# Side-chain replacements in a minibinder against a DUF177 protein

The surface covered by the starting binder combines a helix bearing acidic and leucine side chains, an adjacent sheet of mixed polarity, and a short stretch near the C-terminus. It belongs to a DUF177 domain-containing protein from Limisphaerales, possibly represented here by a single domain. The binder is a 78-residue miniprotein with four strands and one long helix.

Target sequence: MKPLQVSLERLVREEVRLAGTLTAEELELETRDAMIAVAGPLRYAFQVTRVTNDLLLEGRLEIELDCTCVRCLRPVRHRVLLEDWRCVVPLTGPERVIPEGDVVDLTPYVRDDILLAFPLHPLCEPGCPGLLHSESGRAASTGFQEGWGAPSVWSKLDELNLE

Starting binder: QLEDEVVRLRRSRDGEVYELRIRQAKDGNIYIAAIRIEDGREVELHIFRVSKEQAERLVRRAYRLQRLYEVELRRERQ

Predicted starting complex, target first:
């Protein structure tokens, strides 16, 4: 039995709360970025509510990463935290989830959103000057502490938390 | 040949408008530009190179984010 499976019939009657951990293997977390490695299991706690023809997932996701700073190459431990995580799972339309009988597996949605929250360019600190100064014109502001790029778009997009 | 895809996100909670622009360069690399729209002007541009897989996940997430606003309105009316 997979931990992130829910019954659609049950969700008509009541909300479902899911909490626990998932290993990188269970989530099929695969990264091709040599600067990022998963350091531990995903910790999750969220509720699933059916709203008409959608499921609304609300809660918290957290995972630790062992990263290498892209500017200075020092190792840094990063904590990815989606504290007010919300995800919509459509039950109808072209983007709908495909159930197996009465059961829907939410694992792909958790996997996608946690992977999107991984740092695109990990830094040991937001203002790391690096080993060699760069004049690329890239907007400054990357880092986990503020959801990356405050006051950037990333700090305002709690569902994405991308960098 | 460059292909452009624009995913526009609106945060109704605080009224800020955000835009993600996803572009595939002819060398196969994919870039994401994150833009805040303030008074009709583009403010704070972040450009990141991403994998095809990350871009596809972002597109899927962006569609779900657009849907989230409608779902929350329906829930509050229940």
């Amino acid at each position: 039995m997979k931990p992130l499976q829910v019954s659609l019939e049950r969700l008509v009657r009541e909300e479902v709360r899911l909490a626990g951990t998932l290993t990188a293997e269970e989530l099929e977390l695969e990264t091709r970025d040599a600067m990022i490695a998963v350091a531990g299991p995903l910790r999750y706690a969220f509720q699933v509510t059916r709203v008409t023809n959608d499921l609304l997932l609300e809660g918290r996701l957290e995972i630790e990463l062992d990263c290498t700073c892209v500017r200075c190459l020092r190792p840094v431990r990063h904590r990815v935290l989606l504290e007010d995580w919300r995800c919509v799972v459509p039950l109808t339309g072209p983007e709908r989830v495909i159930p197996e009988g009465d059961v829907v597996d939410l694992t792909p949605y958790v996997r996608d959103d946690i992977l999107l929250a991984f740092p695109l360019h990990p830094l040991c600190e937001p203002g790391c000057p690096g080993l060699l100064h760069s004049e690329s014109g890239r907007a400054a502001s990357t880092g986990f502490q503020e959801g990356w790029g405050a006051p950037s778009v990333w700090s305002k997009l709690d569902e994405l938390n991308l960098e | 040949q460059l292909e452009d895809e624009v995913v526009r996100l609106r945060r109704s909670r605080d009224g800020e408008v955000y835009e993600l622009r996803i572009r595939q360069a002819k060398d196969g690399n994919i870039y994401i530009a994150a833009i805040r729209i303030e008074d009709g002007r583009e403010v704070e541009l972040h450009i990141f190179r991403v994998s095809k897989e990350q871009a596809e996940r972002l597109v899927r997430r962006a569609y779900r984010l657009q849907r989230l606003y409608e779902v929350e309105l329906r829930r509050e009316r229940q």

Nothing here is measured in a laboratory: all structures are computed, and each effect is judged by how a prediction model scores the interface. Every design is made from, and compared with, the best so far, called the incumbent. Headings give replacements in the binder.

## Arginine 11 to asparagine

This design is inferior by the score and is discarded. Binder Arg11, on the first strand, has no steady target contact, so the contacts do not explain why the model cannot place the asparagine variant reliably.

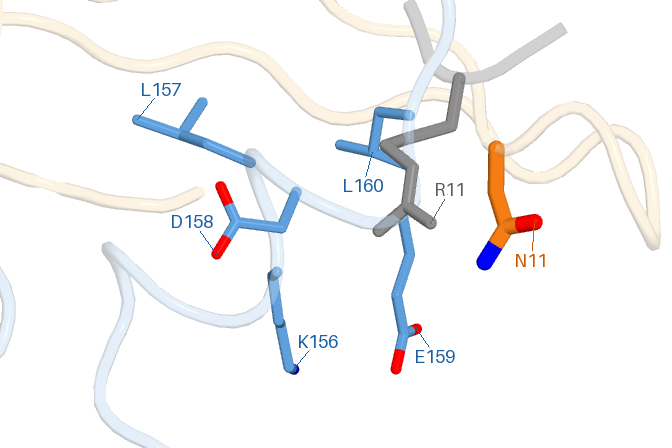
Arginine 11 to asparagine beside target residues Lys156 to Leu160, with the old side chain gray, the new one orange and the target's residues blue. Only one of the repeated predictions is pictured each time, with dashes for its possible hydrogen bonds; some don't hold up in repeat predictions, and the text doesn't count them.

## Phenylalanine 48 to glutamine, leucine 68 to serine, arginine 74 to tyrosine

Together these are predicted to destabilize the complex greatly, and the incumbent stays. On the fourth strand, binder Phe48 rests against target Leu120. On the helix, Leu68 covers target Arg86 and Val88, while Arg74 pairs with target Asp54. Giving up two hydrophobic side chains and a charge could account for the failure to find a dependable pose.

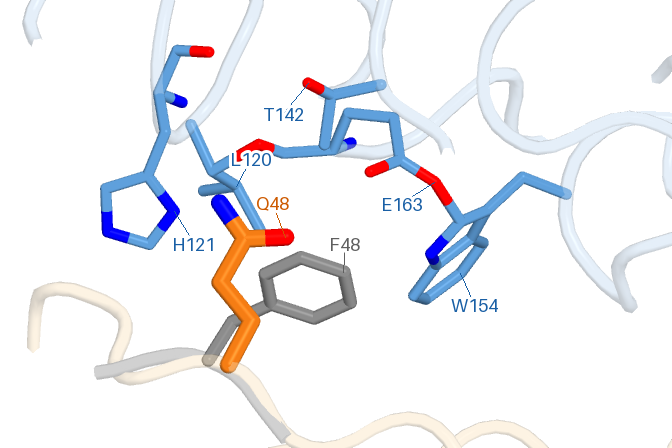
Phenylalanine 48 to glutamine, laid onto the earlier pose, near target Leu120 and Trp154.

## Glutamate 53 to aspartate, arginine 61 to asparagine, arginine 64 to tryptophan

The result is far inferior by the score and is dropped. In the incumbent's helix, Glu53 pairs with target Arg32, and both arginines form salt bridges with target Asp113. Arg61 also hydrogen-bonds to the backbone of target Arg86. The variant's placement is uncertain, but neutral side chains plausibly suit this acidic patch poorly.

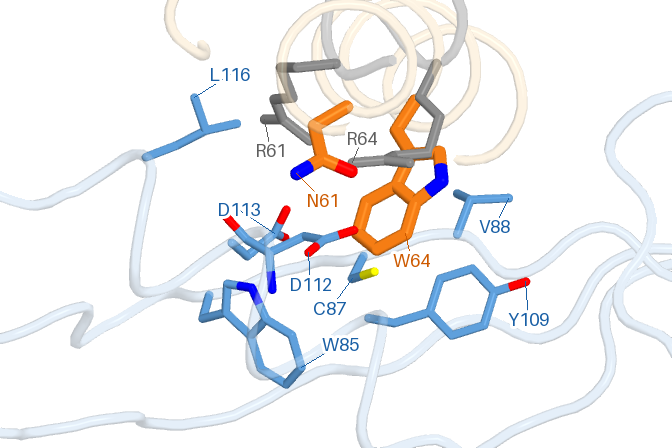
Arginine 61 to asparagine and arginine 64 to tryptophan, with target Tyr109, Asp112, Asp113 and Leu116.

## Glutamine 1 to asparagine, phenylalanine 48 to isoleucine, arginine 57 to leucine

These replacements are predicted to destabilize the complex and are not kept. Binder Gln1 has no steady partner, and isoleucine keeps position 48 hydrophobic. Binder Arg57 lies across target Leu115 and Leu116 and pairs with Asp112, a charge interaction that leucine cannot supply. That loss is a possible cause, though no reliable pose emerges to check it.

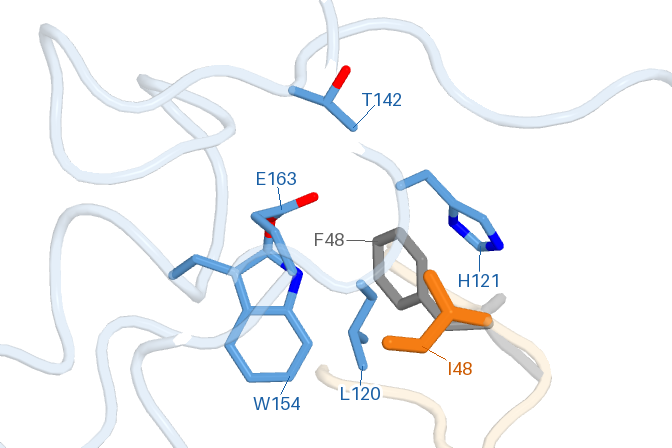
Phenylalanine 48 to isoleucine, laid onto the earlier pose, near target Leu120 and Trp154.

## Alanine 34 to leucine, phenylalanine 48 to valine, glutamine 54 to arginine

This combination is superior by the score and becomes the incumbent. Binder Gln54, on the helix, only grazes target Leu116 and Leu120. Arginine packs against both and hydrogen-bonds to the backbone of target Leu115, Leu116 and Phe118, probably exploiting free carbonyls at the end of the target helix.

Binder Val48 retains the contact with target Leu120, and Leu34, on the third strand, brushes target Lys156 and Leu157. The salt bridge from binder Glu53 to target Arg32 disappears. Arg54 offers the most visible explanation, but its contribution is not isolated.

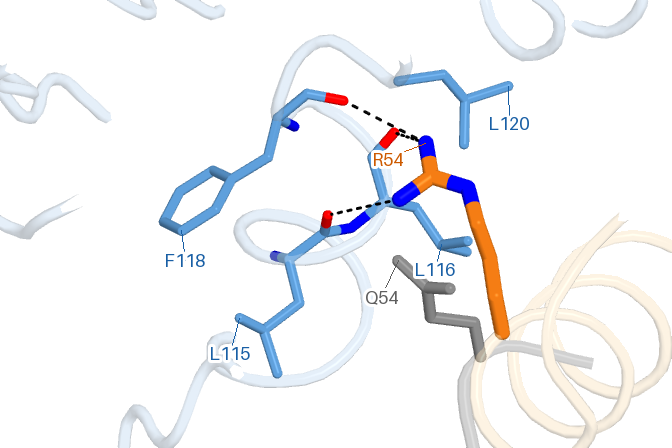
Glutamine 54 to arginine, with target Leu115, Leu116, Phe118 and Leu120.

## Arginine 13 to alanine

The score is essentially unchanged, so the incumbent stands. This binder loop position trades a glancing contact with target Glu163 for one with Glu159. Elsewhere, binder Arg61 and Leu65 lose touch with target Asp158 and Leu157, respectively, at no evident cost.

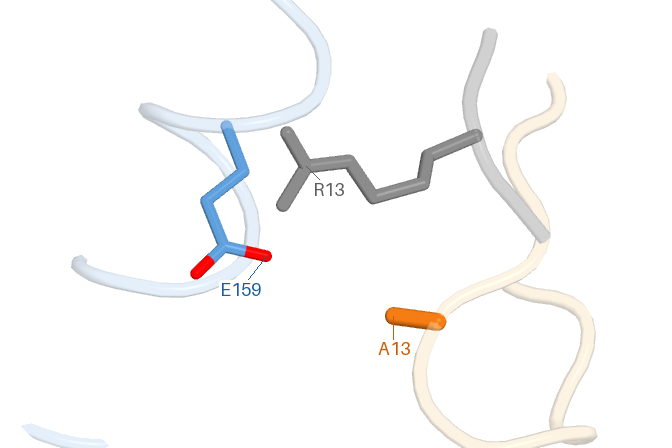
Arginine 13 to alanine near target Glu159, with the old binder laid onto the new pose.

## Arginine 64 to alanine, leucine 68 to lysine, arginine 74 to alanine

A large destabilization is predicted, and the design is set aside. In the incumbent, Arg64 and Arg74 pair with target Asp112 and Asp54, and alanine can form neither bridge. Lysine also puts a positive charge where binder Leu68 meets target Arg86, Val88 and Asn161. Any of these could be responsible, and the model settles on no trustworthy arrangement.

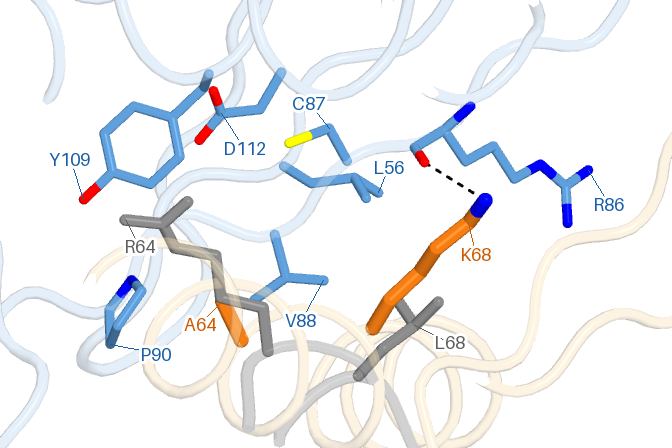
Leucine 68 to lysine and arginine 64 to alanine, with target Arg86, Val88, Tyr109 and Asp112.

## Isoleucine 32 to alanine

This single replacement is predicted to stabilize the complex and is carried forward. Binder Ile32, on the third strand, has no steady target contact, and alanine merely brushes target Trp148. Such slight contact does not explain the gain, although a smaller side chain may leave room for the target's C-terminal segment.

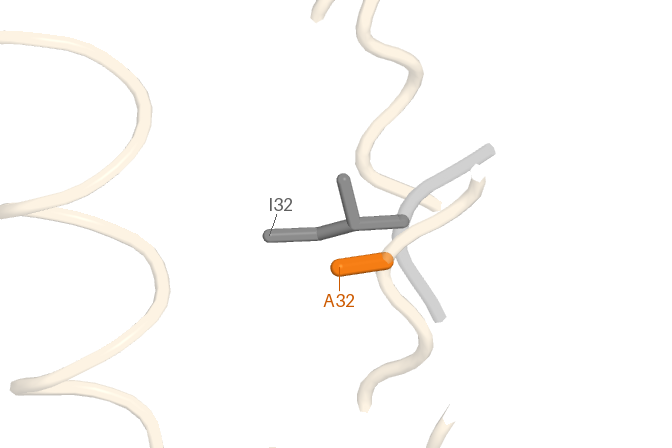
Isoleucine 32 to alanine, with no target residue close enough to be drawn.

## Leucine 20 to methionine, serine 51 to methionine, arginine 75 to asparagine

By the score, this design is inferior, and the incumbent remains. Binder Met20, on the second strand, gains contact with target Trp154, while loop position 51 stays without a partner. On the binder helix, Arg75 lies against target Val51 and Leu56 and pairs with Glu58, whereas asparagine scarcely reaches Val51. Binder Arg61 also loses its backbone hydrogen bond. The losses seem to outweigh the new packing.

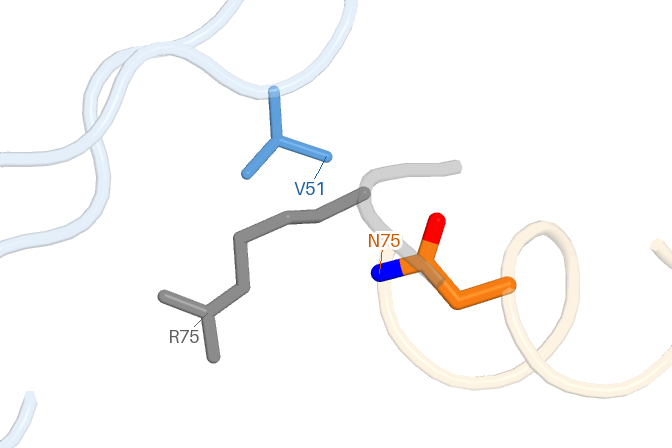
Arginine 75 to asparagine near target Val51, with the old binder laid onto the new pose.

## Leucine 9 to phenylalanine, arginine 61 to lysine

The pair is superior by the score and supplies the new incumbent. On the binder's first strand, phenylalanine presents a broader hydrophobic face to target Leu157, which leucine also contacts. Binder Lys61 gives up the hydrogen bond to target Arg86 but keeps the packing on Leu116 and the bridges to Asp113 and Asp158, suggesting that charge matters more than that bond.

The pose shifts: binder His46 meets target Val153, and binder Val71 leaves target Val88. Neither replacement can be credited alone.

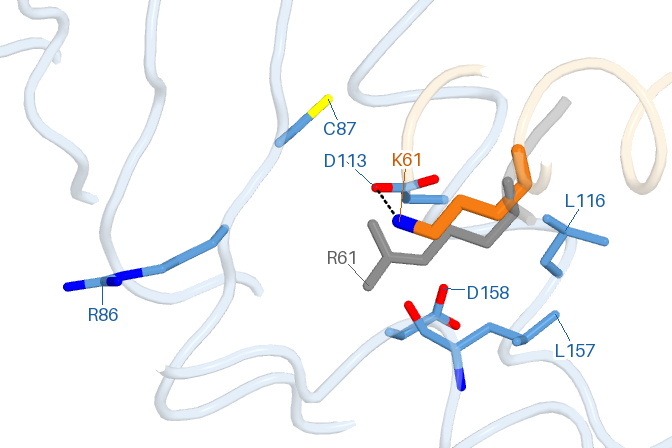
Arginine 61 to lysine, with target Arg86, Asp113, Leu116 and Asp158.

## Serine 12 to leucine

Predicted stability stays level, and serine is retained. From its binder loop, Ser12 just reaches target Leu162. Leucine finds no steady partner, so its added hydrophobic surface apparently goes unused.

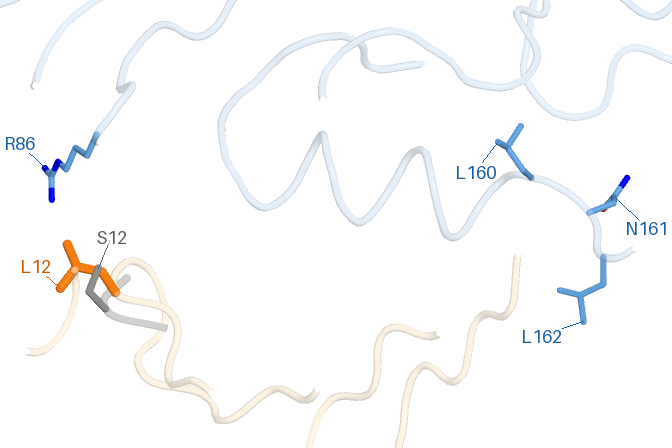
Serine 12 to leucine near target Leu160, Asn161 and Leu162.

## Alanine 33 to serine

This design ties with the incumbent and is not adopted. The binder's third strand loses a marginal contact with target Trp154. Binder Arg11 and Tyr69 gain contacts with target Leu157 and Leu162, respectively, without net benefit.

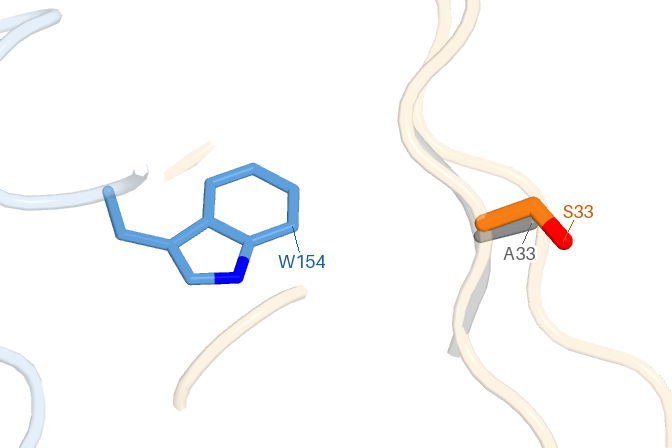
Alanine 33 to serine beside target Trp154.

## Leucine 45 to valine

The score hardly moves, and leucine stays. Although the pose shifts, neither side chain at this position on the binder's fourth strand engages the target steadily.

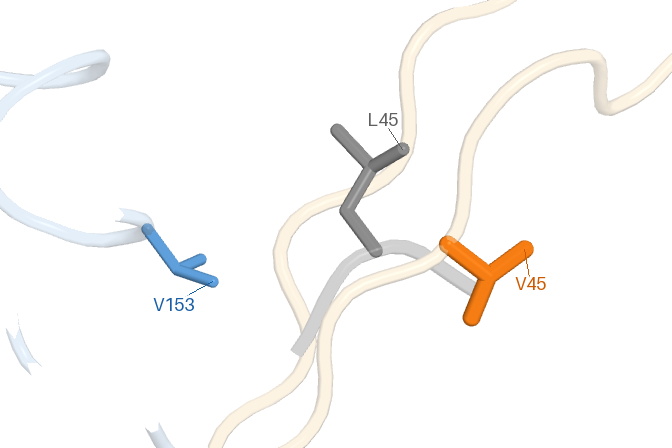
Leucine 45 to valine near target Val153.

## Arginine 60 to isoleucine

No appreciable change in stability is predicted, leaving the incumbent in place. Isoleucine forfeits the salt bridge from this binder helix position to target Asp112. The bridge may be redundant, since binder Arg57 and Arg64 pair with the same aspartate.

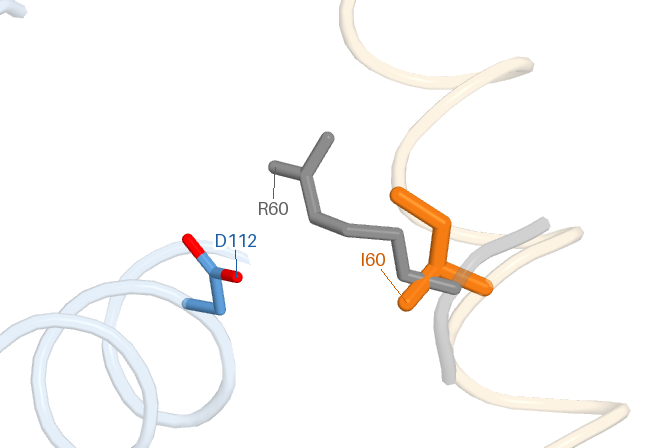
Arginine 60 to isoleucine beside target Asp112.

## Alanine 32 to isoleucine, arginine 67 to lysine, glutamate 72 to phenylalanine

This design is far inferior by the score and is discarded. Binder Ala32 packs against target Trp154 in the current incumbent, a contact that isoleucine loses. On the binder helix, Lys67 preserves the bridge to target Asp54. Phe72 lies against target Leu56 and Arg86, relieving a like-charge approach to Glu58 but sacrificing glutamate's bridge to Arg86.

The pose shifts, and binder Lys61 stops packing on target Asp113. The earlier single replacement makes Ile32 a likely contributor, though the others may add to the damage.

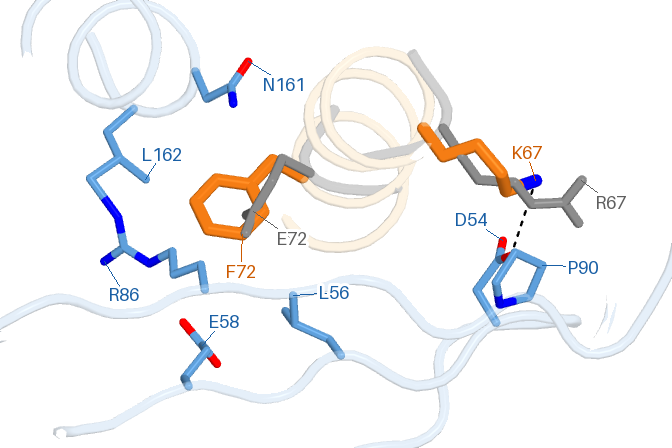
Arginine 67 to lysine and glutamate 72 to phenylalanine, with target Asp54, Leu56, Glu58 and Arg86.

## Glutamate 76 to tryptophan

The two designs are comparable by the score, so glutamate remains. Near the end of the binder helix, Glu76 only skims target Glu163, and the bulky tryptophan finds no lasting contact.

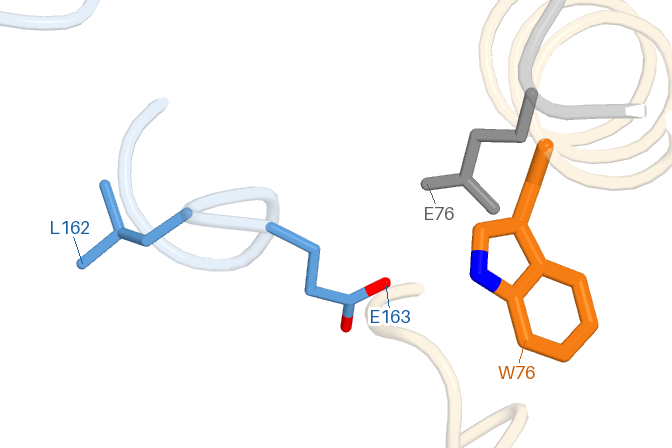
Glutamate 76 to tryptophan near target Leu162 and Glu163.

## Glutamate 44 to isoleucine, arginine 67 to glutamine, valine 71 to threonine

These replacements are predicted to destabilize the complex severely and are not kept. Binder position 44, on the fourth strand, has no steady partner in either form. Binder Arg67 pairs with target Asp54 and lies across Val88 and Pro90; glutamine exchanges the salt bridge for a hydrogen bond and loses Pro90. Binder Thr71 keeps valine's packing, reaches target Val88 and also hydrogen-bonds to Asp54 in a shifted pose. Two neutral hydrogen bonds may be a poor substitute for the charge pair.

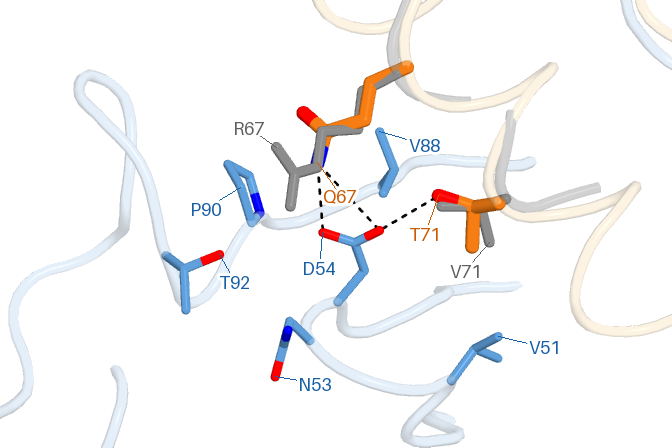
Arginine 67 to glutamine and valine 71 to threonine, with target Val51, Asp54, Val88 and Pro90.

## The resulting design

The best design carries Phe9, Ala32, Leu34, Val48, Arg54 and Lys61. It is far superior to the start by the score, and its interface is predicted with confidence.

Final binder: QLEDEVVRFRRSRDGEVYELRIRQAKDGNIYAALIRIEDGREVELHIVRVSKERAERLVRKAYRLQRLYEVELRRERQ

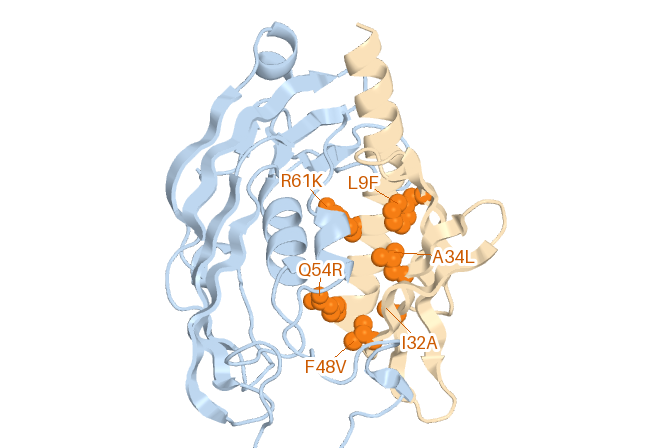
The whole final complex, target pale blue and binder pale orange, with side chains that differ from the start as orange spheres.

## What the predictions favor

The predictions favor long, positive side chains along the binder helix: positions 57, 61 and 64 facing target Asp112 and Asp113, positions 67 and 74 facing Asp54, and position 75 facing Glu58. Lysine serves at 61, and the charge at 60 appears dispensable. Binder Arg54 adds hydrogen bonds to the target backbone, while Glu72 complements target Arg86.

Hydrophobic residues carry the rest. Binder Leu68 and Val71 cover the target sheet, and Leu58 and Val48 meet target Leu116 and Leu120. Binder Phe9, Leu20, Ala32, Leu34 and Leu65 gather around target Trp154 and Leu157, with alanine preferred to isoleucine at 32.

The predictions argue against neutralizing the helix's positive positions, other than 60, and against making 68 polar, although this evidence comes from combined replacements. Asparagine at binder position 11 is disfavored on its own, and extra bulk at peripheral positions 12 and 76 brings no predicted gain.